The target was the DUF2513 domain-containing protein from Agrobacterium larrymoorei.

Target sequence: MKRDLDLIRTLLLRLEDTDVPAGHLTRLGPNELQIDGYSGEEIAYHIQLLKSAGFVCELRSKPLRYGLNYSGLSWQGHEFLDSVRDDYVWRKTRKAVTLAGGFTFDLVIDVAKEILKGKLKSIIDSAVL

Starting binder: SKGKKSPEELAAERAAENEEIYQALKAAKIKQLEERRARIGPGRLTLEDMQRELTAFLARIRRLQAAQ

Computed backbone of the complex, before any changes:
Amino acid sequence: MKRDLDLIRTLLLRLEDTDVPAGHLTRLGPNELQIDGYSGEEIAYHIQLLKSAGFVCELRSKPLRYGLNYSGLSWQGHEFLDSVRDDYVWRKTRKAVTLAGGFTFDLVIDVAKEILKGKLKSIIDSAVL
Amino acid sequence: SKGKKSPEELAAERAAENEEIYQALKAAKIKQLEERRARIGPGRLTLEDMQRELTAFLARIRRLQAAQ
């Protein structure tokens, strides 16, 4: 199963918008996290990738093989999502890491930061500020 | 007008995007190399090694951009 950065970002956005009361968990699987264009198997695989990356928090409970006992995004998950939240930054970052022939999350973050820096510099220069 | 771009305008936009992506990858690769050298030491990753790796990486990016 190939890793898909678009699916990773979309899942993190969905999870950020998922309400979890303090001290509780929400059970989420491919059925709860349905995303057009992705199979239940692809979604289940990427849920496991988010767990292994440390981007999501789970309360101590029986592990789900094809799902998530979700209690919120981790600090690292929030930081990654914030780096790629902007659509302009995301579109350019995705193109860049595809060209590089693969990714680590550190590469994605670093490229996203450079795209943002370049965009801000262009805005400042055009505005003659 | 807003609804129609000339072939020249589309080519300029593609070239600008390619340059933006190239510069972002260059800066990210330099950061990666600097961090690796700090971790493993200058004897294990020399400046010549970094230059060679960076040059090869950027040449590959340009070839892939030209093929699009």

All structures and effects on binding described here were computed by a prediction model, not measured in a laboratory.

With A28V in its first helix, the binder's hold on the target was predicted to tighten. Valine packed against target D110 and V111, as alanine had, and its extra methyl groups probably filled that space better. Elsewhere, binder E35 lost an unfavorable approach to the like-charged target D110, and binder F57 stopped touching target A100. This became the working design.

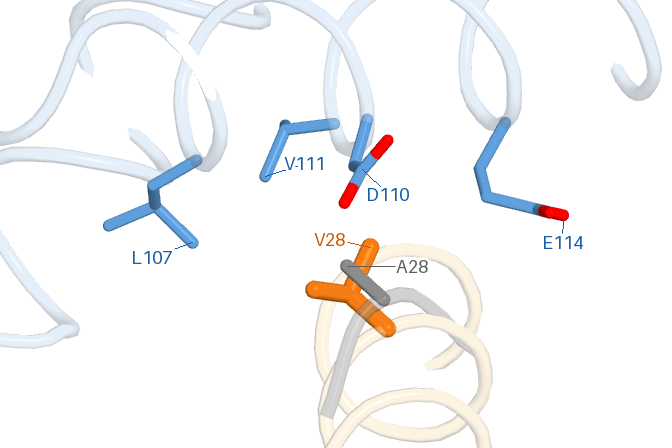
A28V, with the old side chain in gray, the new one in orange, and target L107, D110, V111 and E114 in blue. Each close-up shows one of several predicted models, with close polar atoms joined by dashes; some don't hold up in repeat predictions, and the text doesn't count them.

When L25Y/I61Y/Q65Y was added, the design was expected to bind far worse. Binder L25 had rested on target A96, while I61 and, marginally, Q65 reached target L99 from the second helix. No reliable complex emerged, so crowding by the three aromatic rings was only a plausible explanation.

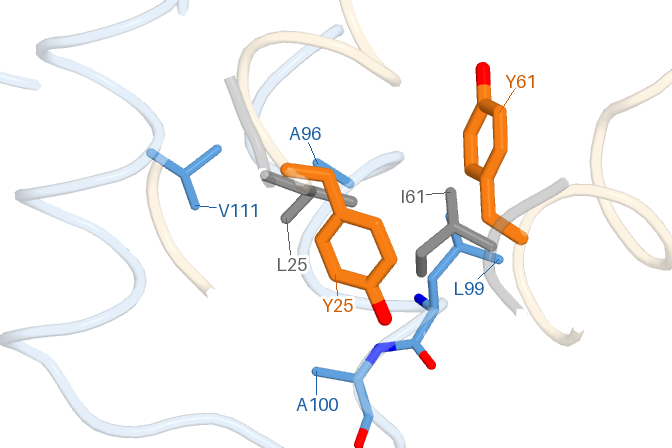
L25Y and I61Y beside target A96, L99, A100 and V111.

Introduced alone, L25Y was a large setback for predicted binding. Again the binder could not be placed with confidence, so this substitution was enough to disrupt the modelled interface. The space against target A96 probably had room for leucine but not for a rigid, hydroxyl-tipped ring.

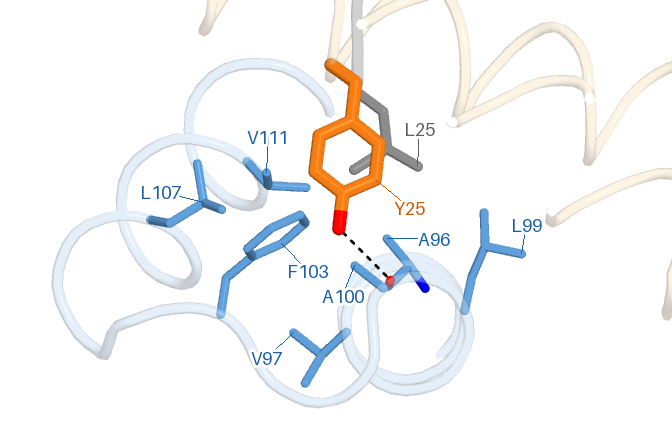
L25Y among target residues including A96, L99, A100 and V111.

In silico, the affinity of E17D/L47E/A64-bearing binder, made by E17D/L47E/L64A, improved over the working design. In the first helix, E17 had formed salt bridges with target R91, K92 and K95; the shorter aspartate kept those to the lysines. In the second helix, position 47 had no stable target contact either way, and alanine at 64 gave up most of leucine's packing on target L99. These contacts did not explain the gain, and no substitution could be credited alone. All three were carried into the new working design.

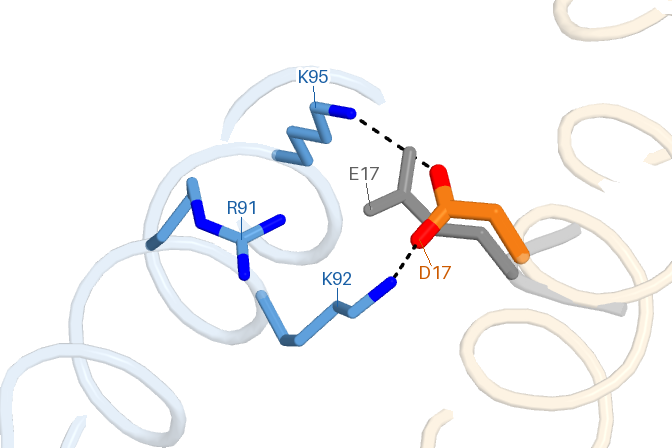
E17D beside target R91, K92 and K95.

With I61W present, the modelled hold loosened. Isoleucine had packed on target L99, whereas tryptophan also reached target A96 and A100 and hydrogen-bonded to the A96 backbone. However, the salt bridges from binder D17 to target K95 and from binder K31 to target D110 disappeared. Accommodating the ring may have shifted the first helix, at a cost that outweighed the local gains.

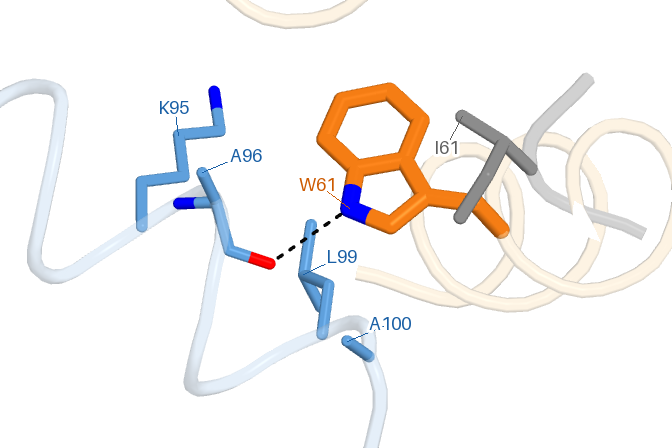
I61W beside target K95, A96, L99 and A100.

Once D17S/I21F/R60L was made, the binder was predicted to bind far worse, and its placement became uncertain. Previously, D17 had paired with target K92 and K95, I21 had packed on target K95 and A96, and R60 had hydrogen-bonded to the target backbone at A100. Lost charge, added bulk or the missing hydrogen-bond donor could each have contributed.

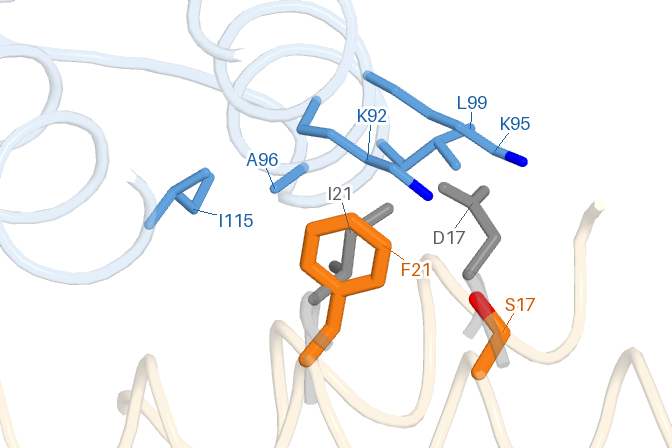
I21F and D17S with target K92, K95, A96, L99 and I115.

In this binder, L25Q/V28I/Q65H was a major setback for computed binding. Binder Q25 added a hydrogen bond to the backbone of target A96, I28 kept the contacts valine now made with target D110, V111 and E114, and H65 still lay against target L99. Yet the binder's salt bridges to target K95 and D110 were lost, and its I61 left target L99. A polar amide may have suited leucine's site poorly, though this design did not isolate it.

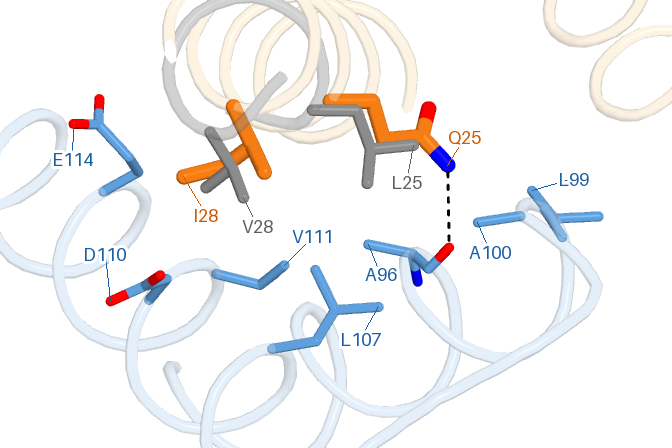
V28I and L25Q with target residues including A96, D110, V111 and E114.

The computed affinity of the L25S variant fell far below that of the working design, and no dependable binding geometry was found. Small, polar serine presumably could not replace leucine's hydrophobic packing on target A96. Together with the tyrosine result, this suggested a site sensitive to both size and polarity.

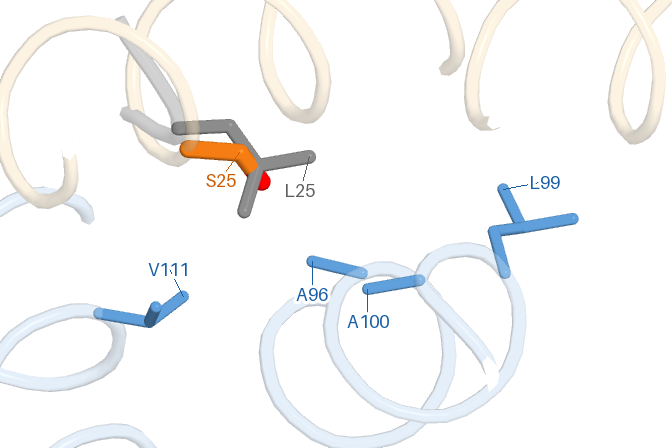
L25S beside target A96, L99, A100 and V111.

With R44K in place, the predicted hold stayed about the same. This binder loop position made no lasting target contact with either side chain, and the positive charge was conserved. The substitution was not kept.

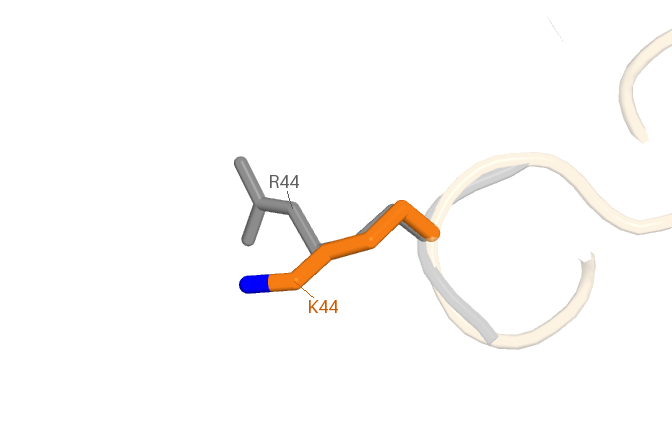
R44K, with no target residue near enough to be drawn.

When I21E was made, the design was expected to bind worse. Glutamate kept isoleucine's contacts with target K95 and A96, reached target L99 and formed a salt bridge with K95. Meanwhile, binder D17 lost its own bridge to that lysine, and binder E20 stopped packing on target Y88. The new acid may simply have competed for an existing partner while putting charge where a hydrophobic group fitted better.

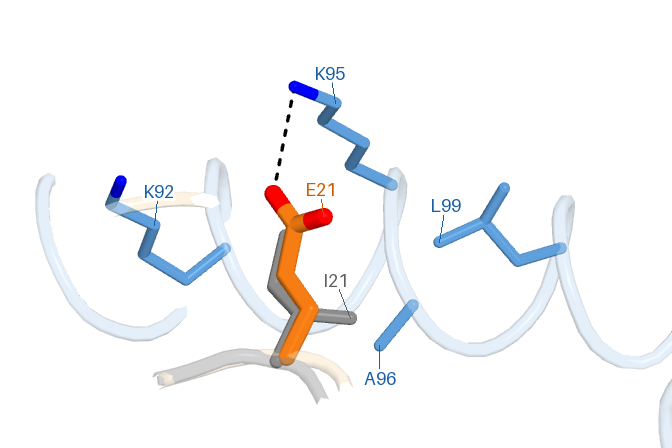
I21E beside target K92, K95, A96 and L99.

Introduced together in the first helix, E20R/A24L/K31R was a severe setback for modelled binding. Binder E20 had hydrogen-bonded to target Y88 and paired with target K92; arginine held neither, as might be expected of a positive group facing lysine. Leucine at 24 touched target E114 as well as alanine's partner, I115. Binder R31 traded target D110 for E114 and came close to the like-charged target K117. The charge reversal was a likely contributor, but was not tested alone.

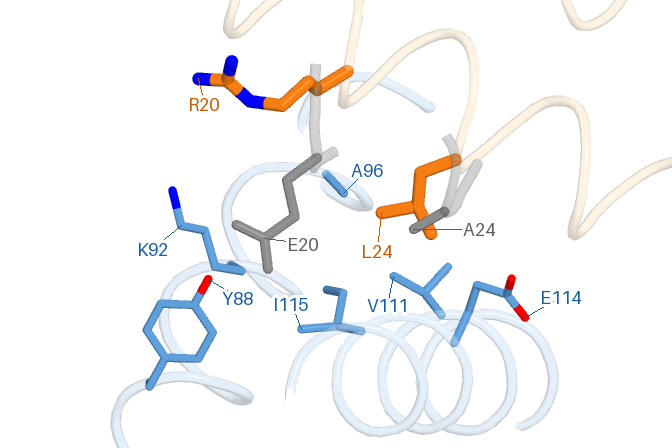
A24L and E20R with target residues including Y88, K92, E114 and I115.

In silico, the T46S variant's affinity was on par with the working design. Neither threonine nor serine engaged the target consistently from this binder loop, which fitted the neutral result. T46 stayed.

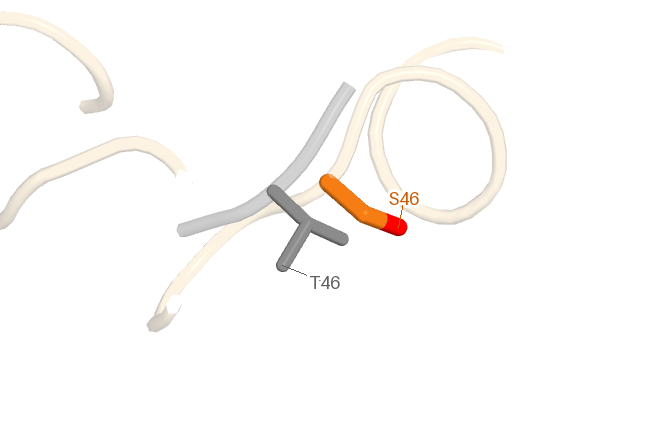
T46S, with no target residue close enough to show.

With V28L, the binder's predicted grip weakened. Leucine still packed on target D110 and V111 but lost valine's contact with target E114. Binder A27 also left E114, and binder K31 lost its salt bridge to D110. Since valine had also beaten alanine, the site seemed to favor an intermediate size that filled the gap without displacing its neighbors.

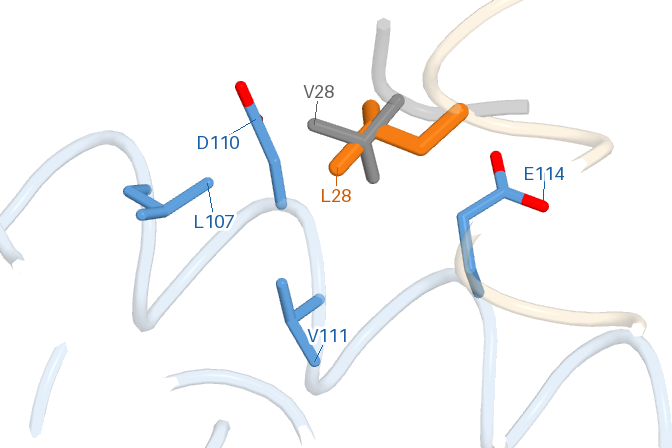
V28L beside target L107, D110, V111 and E114.

After E20D/L25Q/A27G was made, the design was predicted to bind far worse. Binder D20 retained the hydrogen bond to target Y88 and the bridge to target K92, but no longer packed on the tyrosine. Binder Q25 again bonded to the target A96 backbone, while glycine at 27, which tends to destabilize helices, only grazed target E114. Binder R60 and I61 also lost their contacts with target A100 and L99. Both designs containing L25Q thus fared badly, although each carried other changes.

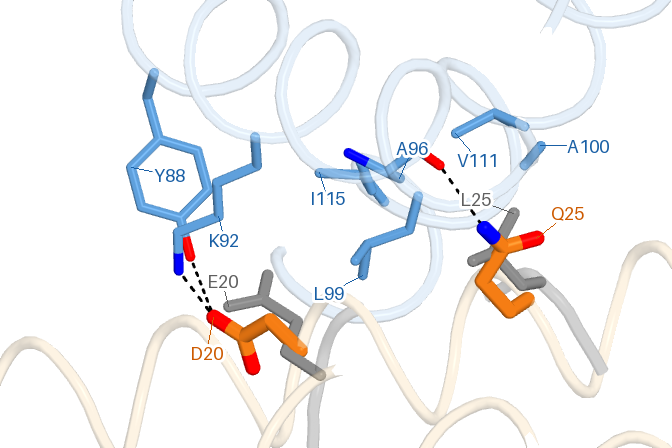
E20D and L25Q with target residues including Y88, K92, A96 and L99.

Added to the working design, E20R/A24L/A27L was a large setback for expected binding. Binder R20 again failed to hold target Y88 and K92, and L24 again spanned target E114 and I115. Despite its size, leucine at 27 made less contact with E114 than alanine had. Binder K31, unchanged this time, still moved from target D110 toward E114 and K117, suggesting that the shared E20R/A24L pair altered how the helix sat.

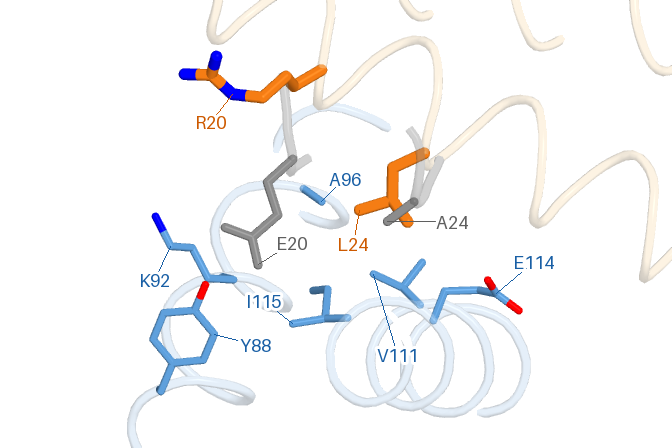
A24L and E20R near target Y88, K92, A96, V111, E114 and I115.

The modelled affinity of D17N/I61R/A64S declined sharply, with no trustworthy complex to inspect. Asparagine removed the charge that had paired with target K92 and K95, and arginine put a charge where isoleucine had met the hydrophobic target L99. Either seemed a likelier cause than the change at binder A64, which had only brushed L99.

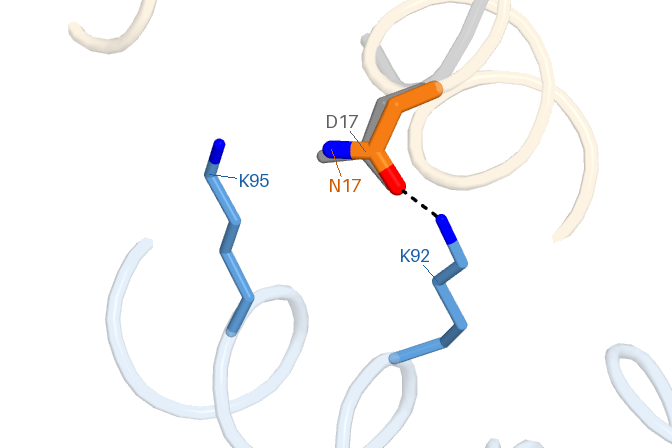
D17N beside target K92 and K95.

With I21W present, the predicted hold loosened greatly, and the binder's position on the target was unresolved. Isoleucine had fitted against target K95 and A96, where an indole was probably too large. That reading was consistent with the earlier design containing I21F.

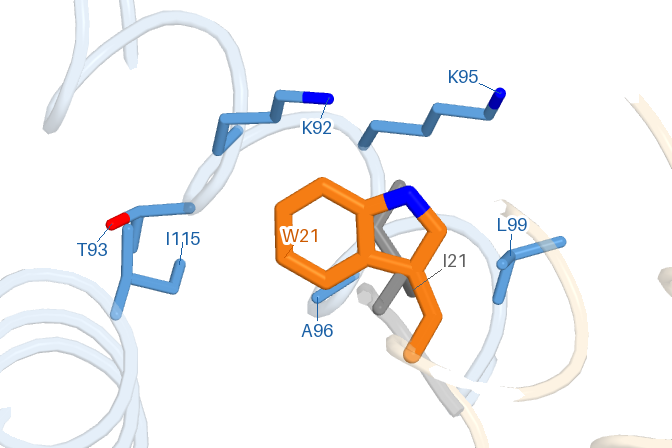
I21W among target K92, T93, K95, A96, L99 and I115.

When E20Q/A64V/Q65M was made, the binder was expected to bind worse. Neutral Q20 kept the hydrogen bond to target Y88 but lost glutamate's packing and its salt bridge with target K92, and binder A24 left target I115. Binder V64 and M65 both packed on target L99, apparently without making up for those losses.

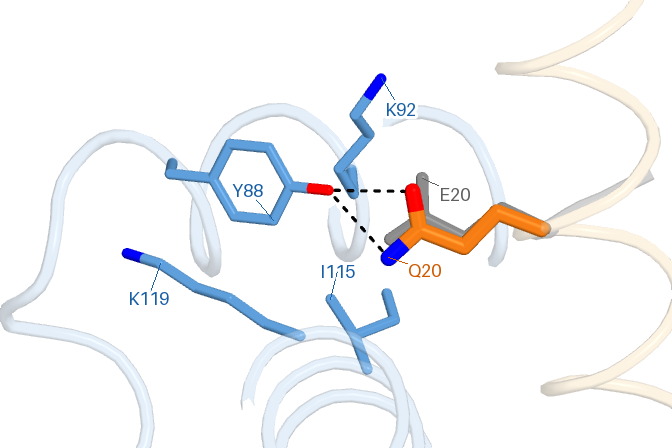
E20Q beside target Y88, K92, I115 and K119.

Introduced by itself, L25I was a setback for predicted binding. Isoleucine kept the contact with target A96 and added one with target L99, so the contacts did not explain the decline. Branching closer to the backbone may have suited the helix or the site less well.

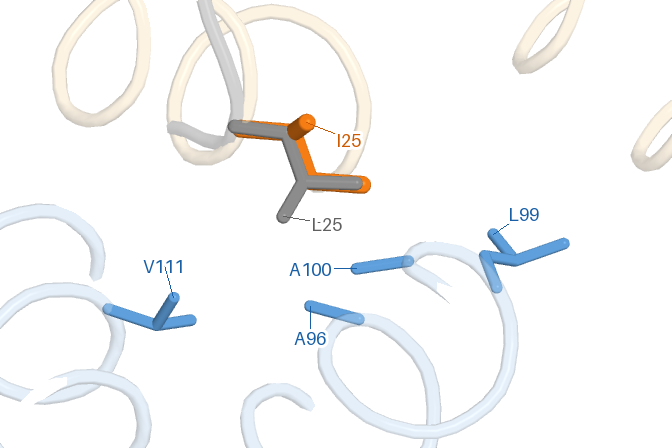
L25I beside target A96, L99, A100 and V111.

The best design overall carried E17D/A28V/L47E/L64A. It had a confidently modelled interface and was predicted to bind far better than the starting binder.

Final binder: SKGKKSPEELAAERAADNEEIYQALKAVKIKQLEERRARIGPGRLTEEDMQRELTAFLARIRRAQAAQ

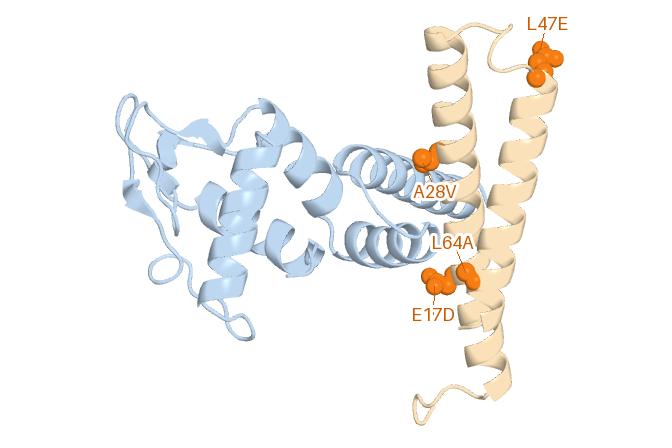
The final complex, with the target in pale blue, the binder in pale orange and the side chains changed from the start as orange spheres.

The predictions favored a binder whose first helix carried a closely fitted hydrophobic center between charged ends. At one end, acids at binder positions 17 and 20 met target K92, with D17 also reaching target K95 and E20 bonding to target Y88. At the other, binder K31 paired with target D110. Support for these charges came from contacts and combined substitutions. Single substitutions defined the center more directly, favoring isoleucine at 21 against target K95 and A96, leucine at 25 against target A96, and valine at 28 against target D110, V111 and E114. Alanines at binder positions 24 and 27 completed that face. From the second helix, R60 bonded to the target A100 backbone, while I61 and Q65 covered target L99.

The predictions disfavored large aromatics at binder positions 21, 25 and 61, polar replacements at 21 and 25, and even the modest changes L25I and V28L. Designs that removed the negative charge at 17 or 20 also fared worse, while conservative loop substitutions made little difference. Extra local contacts did not ensure better predicted binding, particularly when existing salt bridges were lost along the way.